The starting design is a 94-residue helical minibinder that lays its first and fourth helices against a BON domain-containing protein from Streptomyces.

Target sequence: MLGARLHARQLTRTLGLSPGEVSVQVSDGRVTLSGTVPQESLIPIAVRLSESVDGVVDVTNHLRPAPDLAPDI

Starting binder: PLSEDELRAEFLQAFIKALLNAHSKKAGEILKEFENVVEEYGEAVKEEFEELKKMIKNGESPEEIADILTKIIRKIFREYRRRRRRRRRRKKKQ

Nothing here is measured in a lab: every structure and every outcome is a computer prediction.

On binder helix 1, L12, I16, L19 and L20 cover a hydrophobic surface running from the target's strands to its helix, while D5, R8 and Q13 hydrogen-bond to the target backbone. Binder helix 4 follows the target helix, where its D67 forms a salt bridge with target R48. Below, residues belong to the binder unless marked as the target's.

Trial 1 is Q13T+E40P, which our model estimates leaves binding about unchanged. The shorter threonine gives up glutamine's hydrogen bond to the backbone of target V22, suggesting that this bond is dispensable. Position 40 lies in a loop outside the interface. The starting design stays.

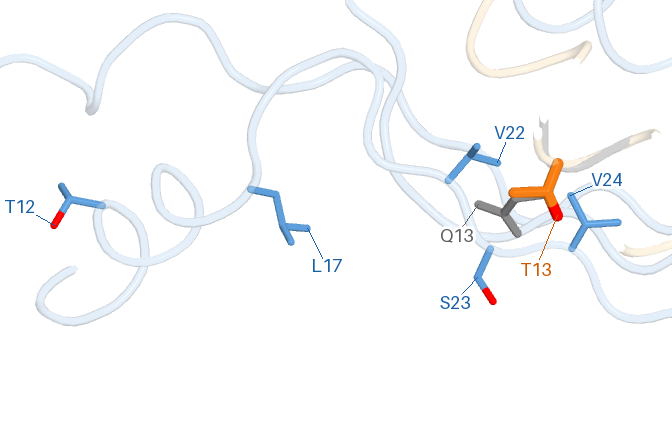
Q13T near target V22, S23 and V24, with the old side chain gray, the new one orange and target residues blue. In every panel, a dashed line is a polar contact in that particular model; only those that persist from model to model count as bonds in the text.

With L2I+R8L+K26E in place in trial 2, the binder is predicted to bind about as well as before. L8 still rests against target V26 and V53 but cannot hydrogen-bond to the backbone of target D54. R81 takes up that bond, perhaps compensating. Neither I2 nor E26 engages the target, and nothing is kept.

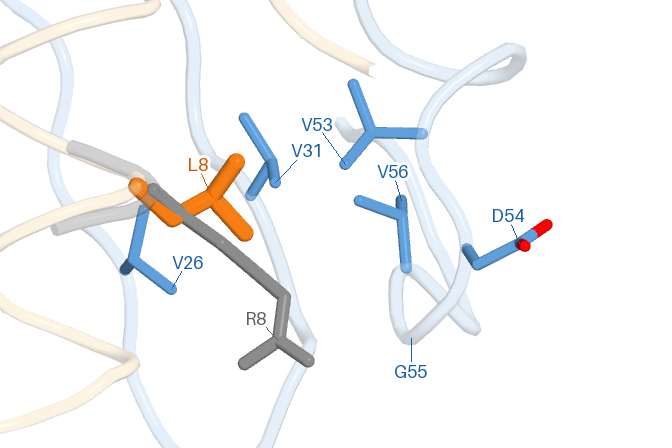
R8L among target V26, V53, D54 and V56.

After R8L+Q13T in trial 3, the binder is expected to hold on about as tightly as the starting design. R81 again replaces R8 at target D54, and T13 touches target V24. The D67 salt bridge disappears without an evident net cost. The starting design remains.

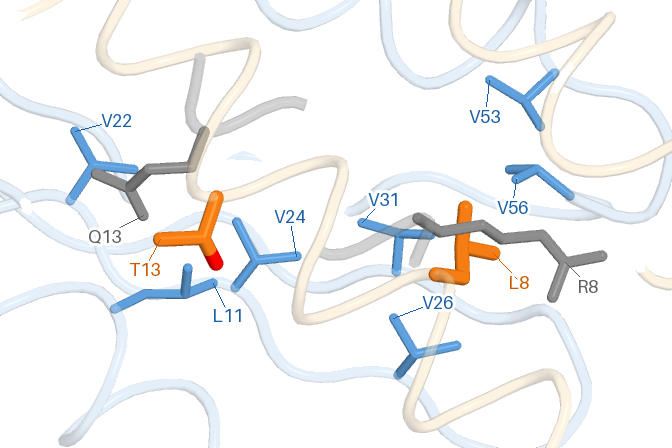
R8L+Q13T with target V22, V24, V26 and V53.

Trial 4's variant, E6R+L19F+I73V, is predicted to bind less tightly. The bulkier F19 adds contact with target L42, the smaller V73 still meets target V53, and R6 has no steady partner. These contacts do not explain the decline, and the set is dropped.

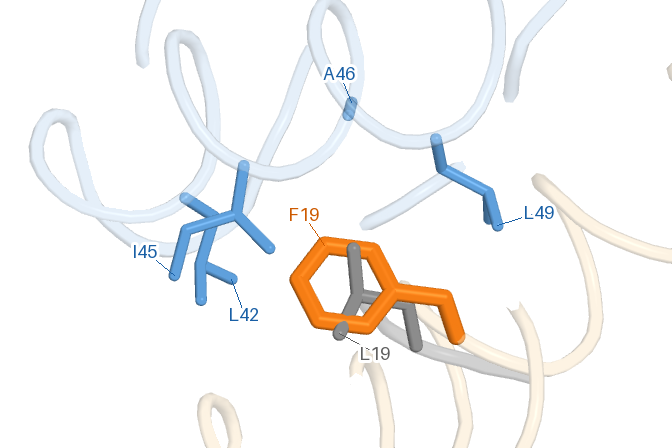
L19F beside target L42, I45, A46 and L49.

For trial 5, L20A+P62H, our model estimates improved binding. L20 lay against target V22, V37, P38 and L42, whereas alanine only grazes the last three. H62 keeps proline's contact with target L42. Nearby, I16 gains target A46 and L19 gains target L42, so less bulk at position 20 may let helix 1 settle, though neither mutation is tested alone. Both are carried forward.

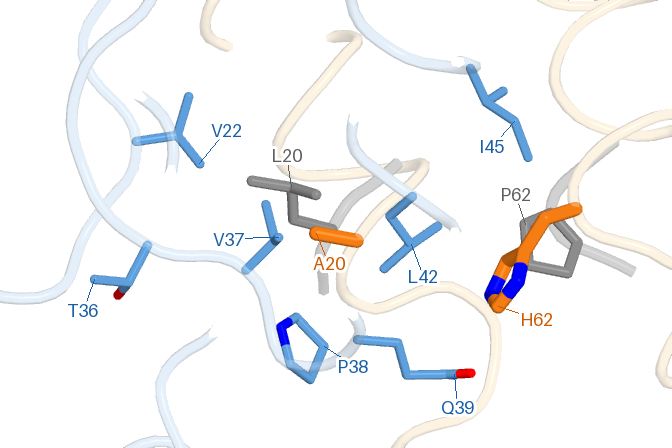
L20A+P62H around target V37, P38 and L42.

With P1V+L19V+H62M in trial 6, predicted binding is worse than for the best design so far. V19 no longer reaches target I45, M62 adds target Q39, and V1 stays free. The binder shifts and I16 loses target L33. A short, branched valine may fill leucine's space poorly. The set is discarded.

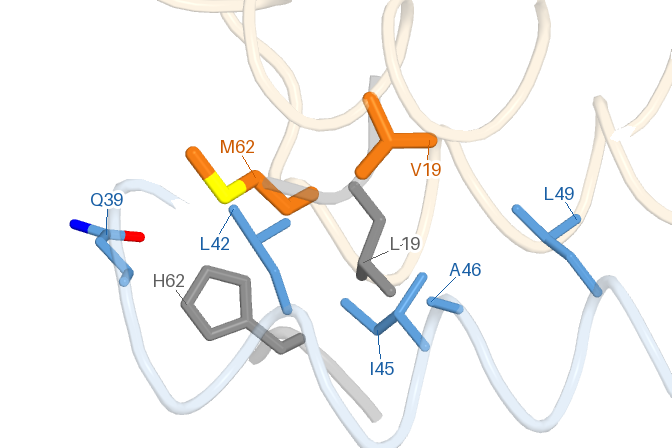
L19V+H62M near target Q39, L42 and I45.

After E6R+A9P+R74N in trial 7, the binder is expected to hold on far more loosely, and the model cannot place it reliably. A9 had nestled against target V24 and V26, while E6 and R74 made little or no contact. Proline, lacking a backbone NH, may disrupt helix 1, but that is an inference. None is retained.

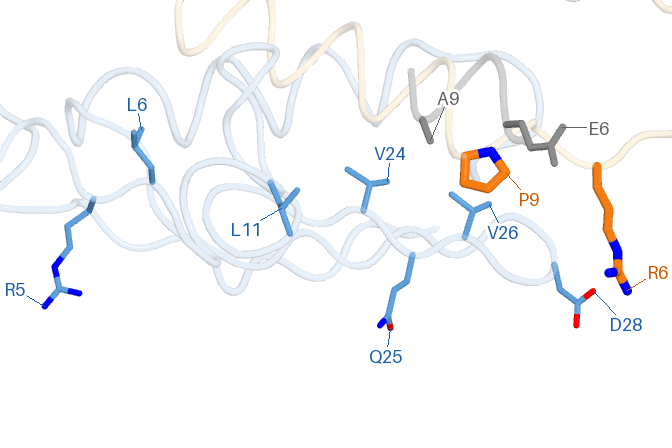
A9P and E6R with target V24, Q25, V26 and D28.

The D5V+L69E variant in trial 8 is predicted to bind far less tightly, with no trustworthy docking arrangement. Valine cannot make D5's hydrogen bonds to the backbone of target D28 and G29, and glutamate puts a charge where L69 met the hydrophobic target L49. Either could be responsible, and both are dropped.

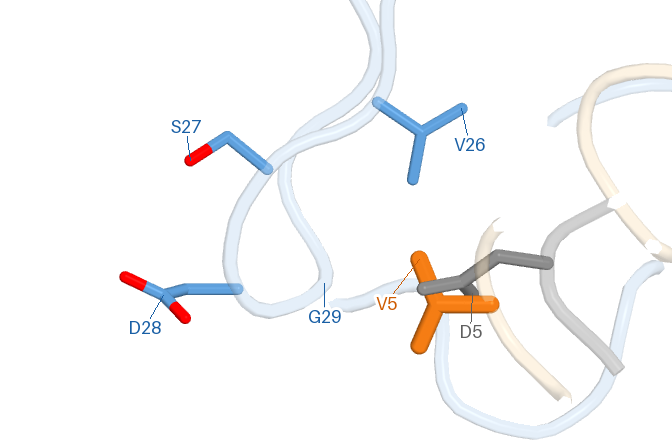
D5V beside target V26, S27, D28 and G29.

Trial 9 is P1S+R8A+I73L, for which our model estimates little change in binding. Of arginine's partners, A8 keeps only target V26, while R81 bonds to target D54. L73 adds target L49 as L69 loses it, possibly an even trade, and S1 makes no contact. The best design so far stands.

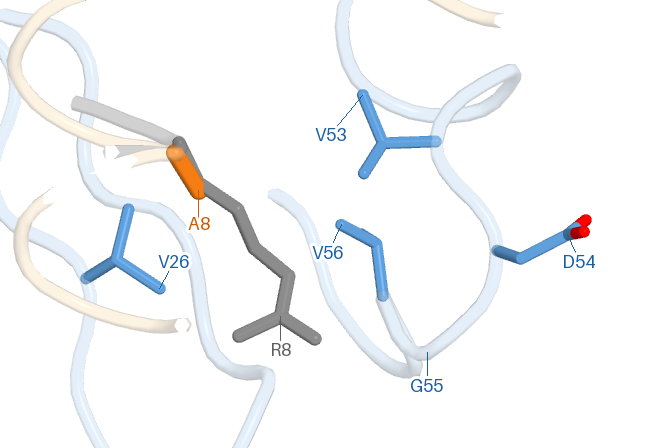
R8A near target V26, V53 and D54.

With R8L+A9Q+K17L in trial 10, modelled binding is about the same. L8 gives up the bond to target D54, Q9 gains one to the backbone of target V26, and L17 leans on target L15 and V22. The binder shifts, however, and L12 and L69 lose hydrophobic contacts, which may offset the gains. These mutations are left behind.

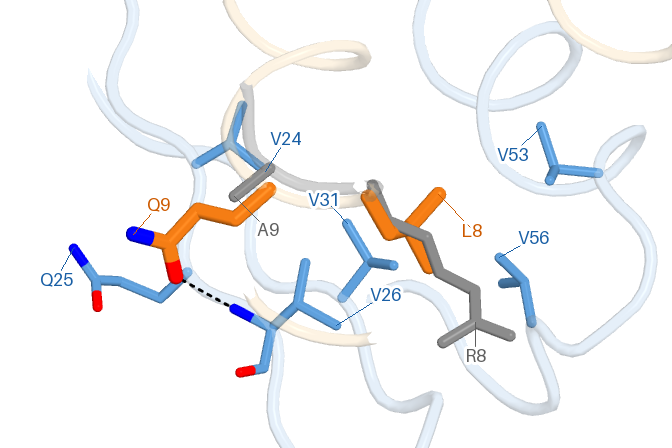
R8L+A9Q near target V24, Q25, V26 and V53, with the old binder laid onto the new pose.

After H62T+A66V+R74N in trial 11, the predicted hold is looser. T62 trades target L42 for I45, V66 presses on target I45 and R48, and N74 bonds to the backbone of target S52 and D54. Yet the binder moves, and L19 loses target L42 and I45. That lost packing may outweigh the new bonds. The set is rejected.

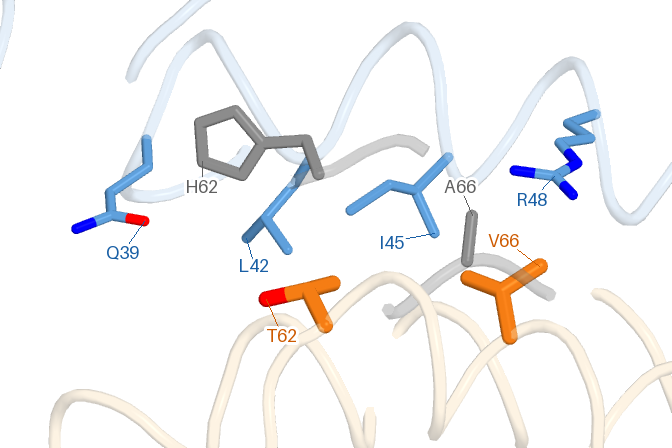
A66V and H62T with target Q39, L42, I45 and R48.

Trial 12's L12A+A20S+R74K variant is computed to bind far less tightly. L12 spanned target V24, V31, L49, S50 and V53, and alanine reaches only the first. S20 touches target P38, and K74, like arginine, only brushes target S52. An emptied hydrophobic pocket is the likeliest cause, though the serine may contribute. Nothing is kept.

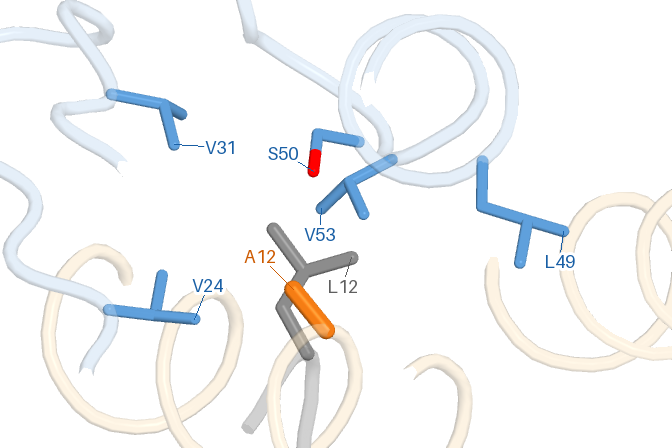
L12A among target V24, V31, L49, S50 and V53.

For R8P+A20S+H62F in trial 13, our model estimates greatly diminished binding. S20 meets target P38 and F62 keeps target L42, but P8 loses all of arginine's contacts. The binder shifts, and D5 lets go of target V26, S27 and D28. Since leucine and alanine are tolerated at position 8, proline may be distorting the helix. All three are dropped.

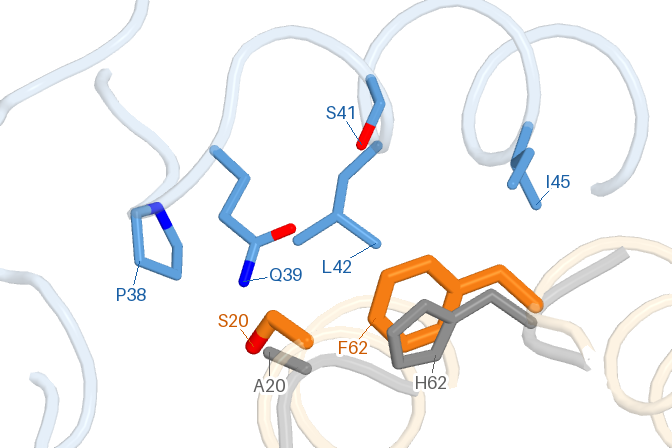
A20S and H62F near target P38 and L42, with the old binder laid onto the new pose.

With R8L+T70I+I73L in trial 14, the binder is predicted to bind better. T70 only skimmed target L49 and S52, whereas I70 sits against both and against target R48. L8 and L73 retain target V53, and R81 bonds to target D54. R8L and I73L have appeared in neutral sets, so the added hydrophobic bulk at position 70 is a plausible cause, though it is not isolated. All three are carried forward.

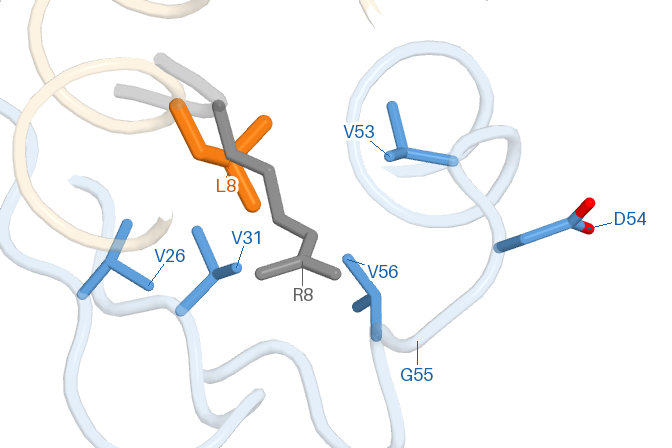
R8L with target V26, V53, D54 and G55.

After Q13T+V38I+E39R in trial 15, the binder is expected to hold on more tightly than the best design so far. T13 touches target V22 and V24 more lightly than glutamine did, and positions 38 and 39 remain outside the interface. R81 adds packing against target D54, but the contacts offer no clear explanation. All three are kept.

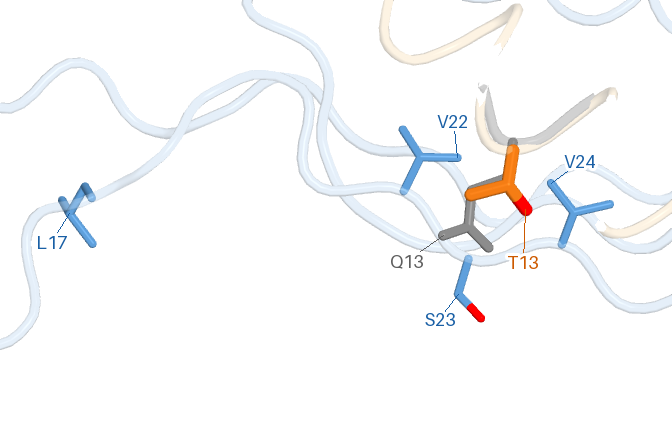
Q13T beside target L17, V22, S23 and V24.

The I70R+R81S variant in trial 16 is predicted to bind far less tightly. R70 brings a positive charge close to target R48, whose salt bridge with D67 is lost, and S81 no longer reaches target D54. Both repulsion and the missing hydrogen bond may matter. Neither mutation is kept.

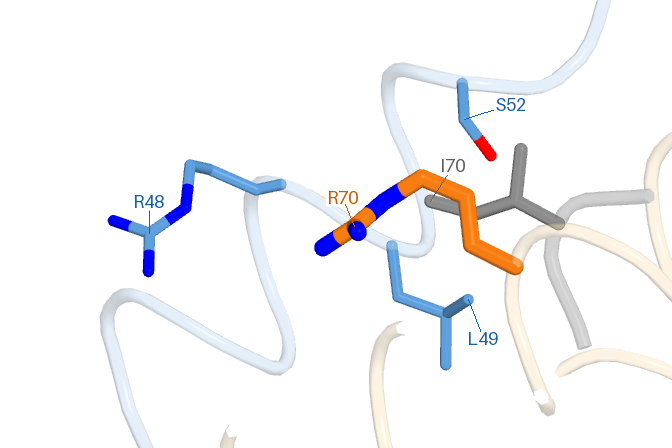
I70R next to target R48, L49 and S52.

The best design overall comes from trial 15 and carries R8L+Q13T+L20A+V38I+E39R+P62H+T70I+I73L. Its interface is confidently modelled, and its predicted binding is far better than that of the starting design.

Final binder: PLSEDELLAEFLTAFIKALANAHSKKAGEILKEFENVIREYGEAVKEEFEELKKMIKNGESHEEIADILIKILRKIFREYRRRRRRRRRRKKKQ

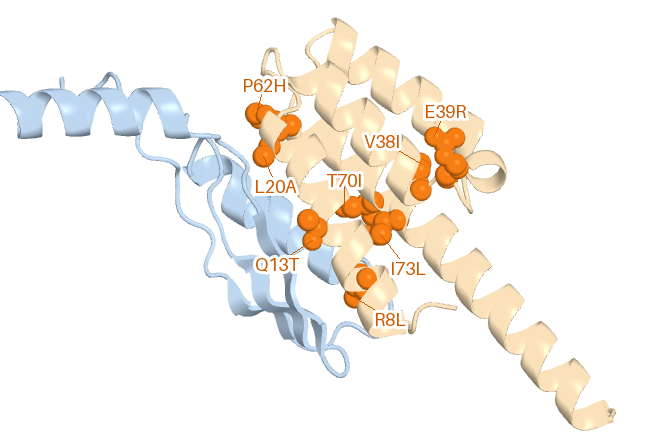
The final complex, with the target pale blue, the binder pale orange and side chains that differ from the start as orange spheres.

Against this target, the predictions favor a hydrophobic center with polar anchors at its edge. On helix 1, that means leucine at 12 against target V24, V31 and S50, isoleucine at 16, and leucine at 19 against target L42 and I45, with a small alanine at 20. On helix 4, it means H62 at target L42, isoleucine at 70 over target R48, L49 and S52, and L73 and F77 on target V53. Around these, D5 bonds to the backbone of target D28, D67 pairs with target R48, and R74 and R81 engage target D54. Positions 8 and 13 tolerate losing their side-chain hydrogen bonds.

Because the mutations come in groups, individual blame is uncertain, but the predictions argue against proline at 8 or 9, shrinking L12, resizing L19, putting charge at 69 or positive charge at 70, and removing the polar anchors at 5 and 81.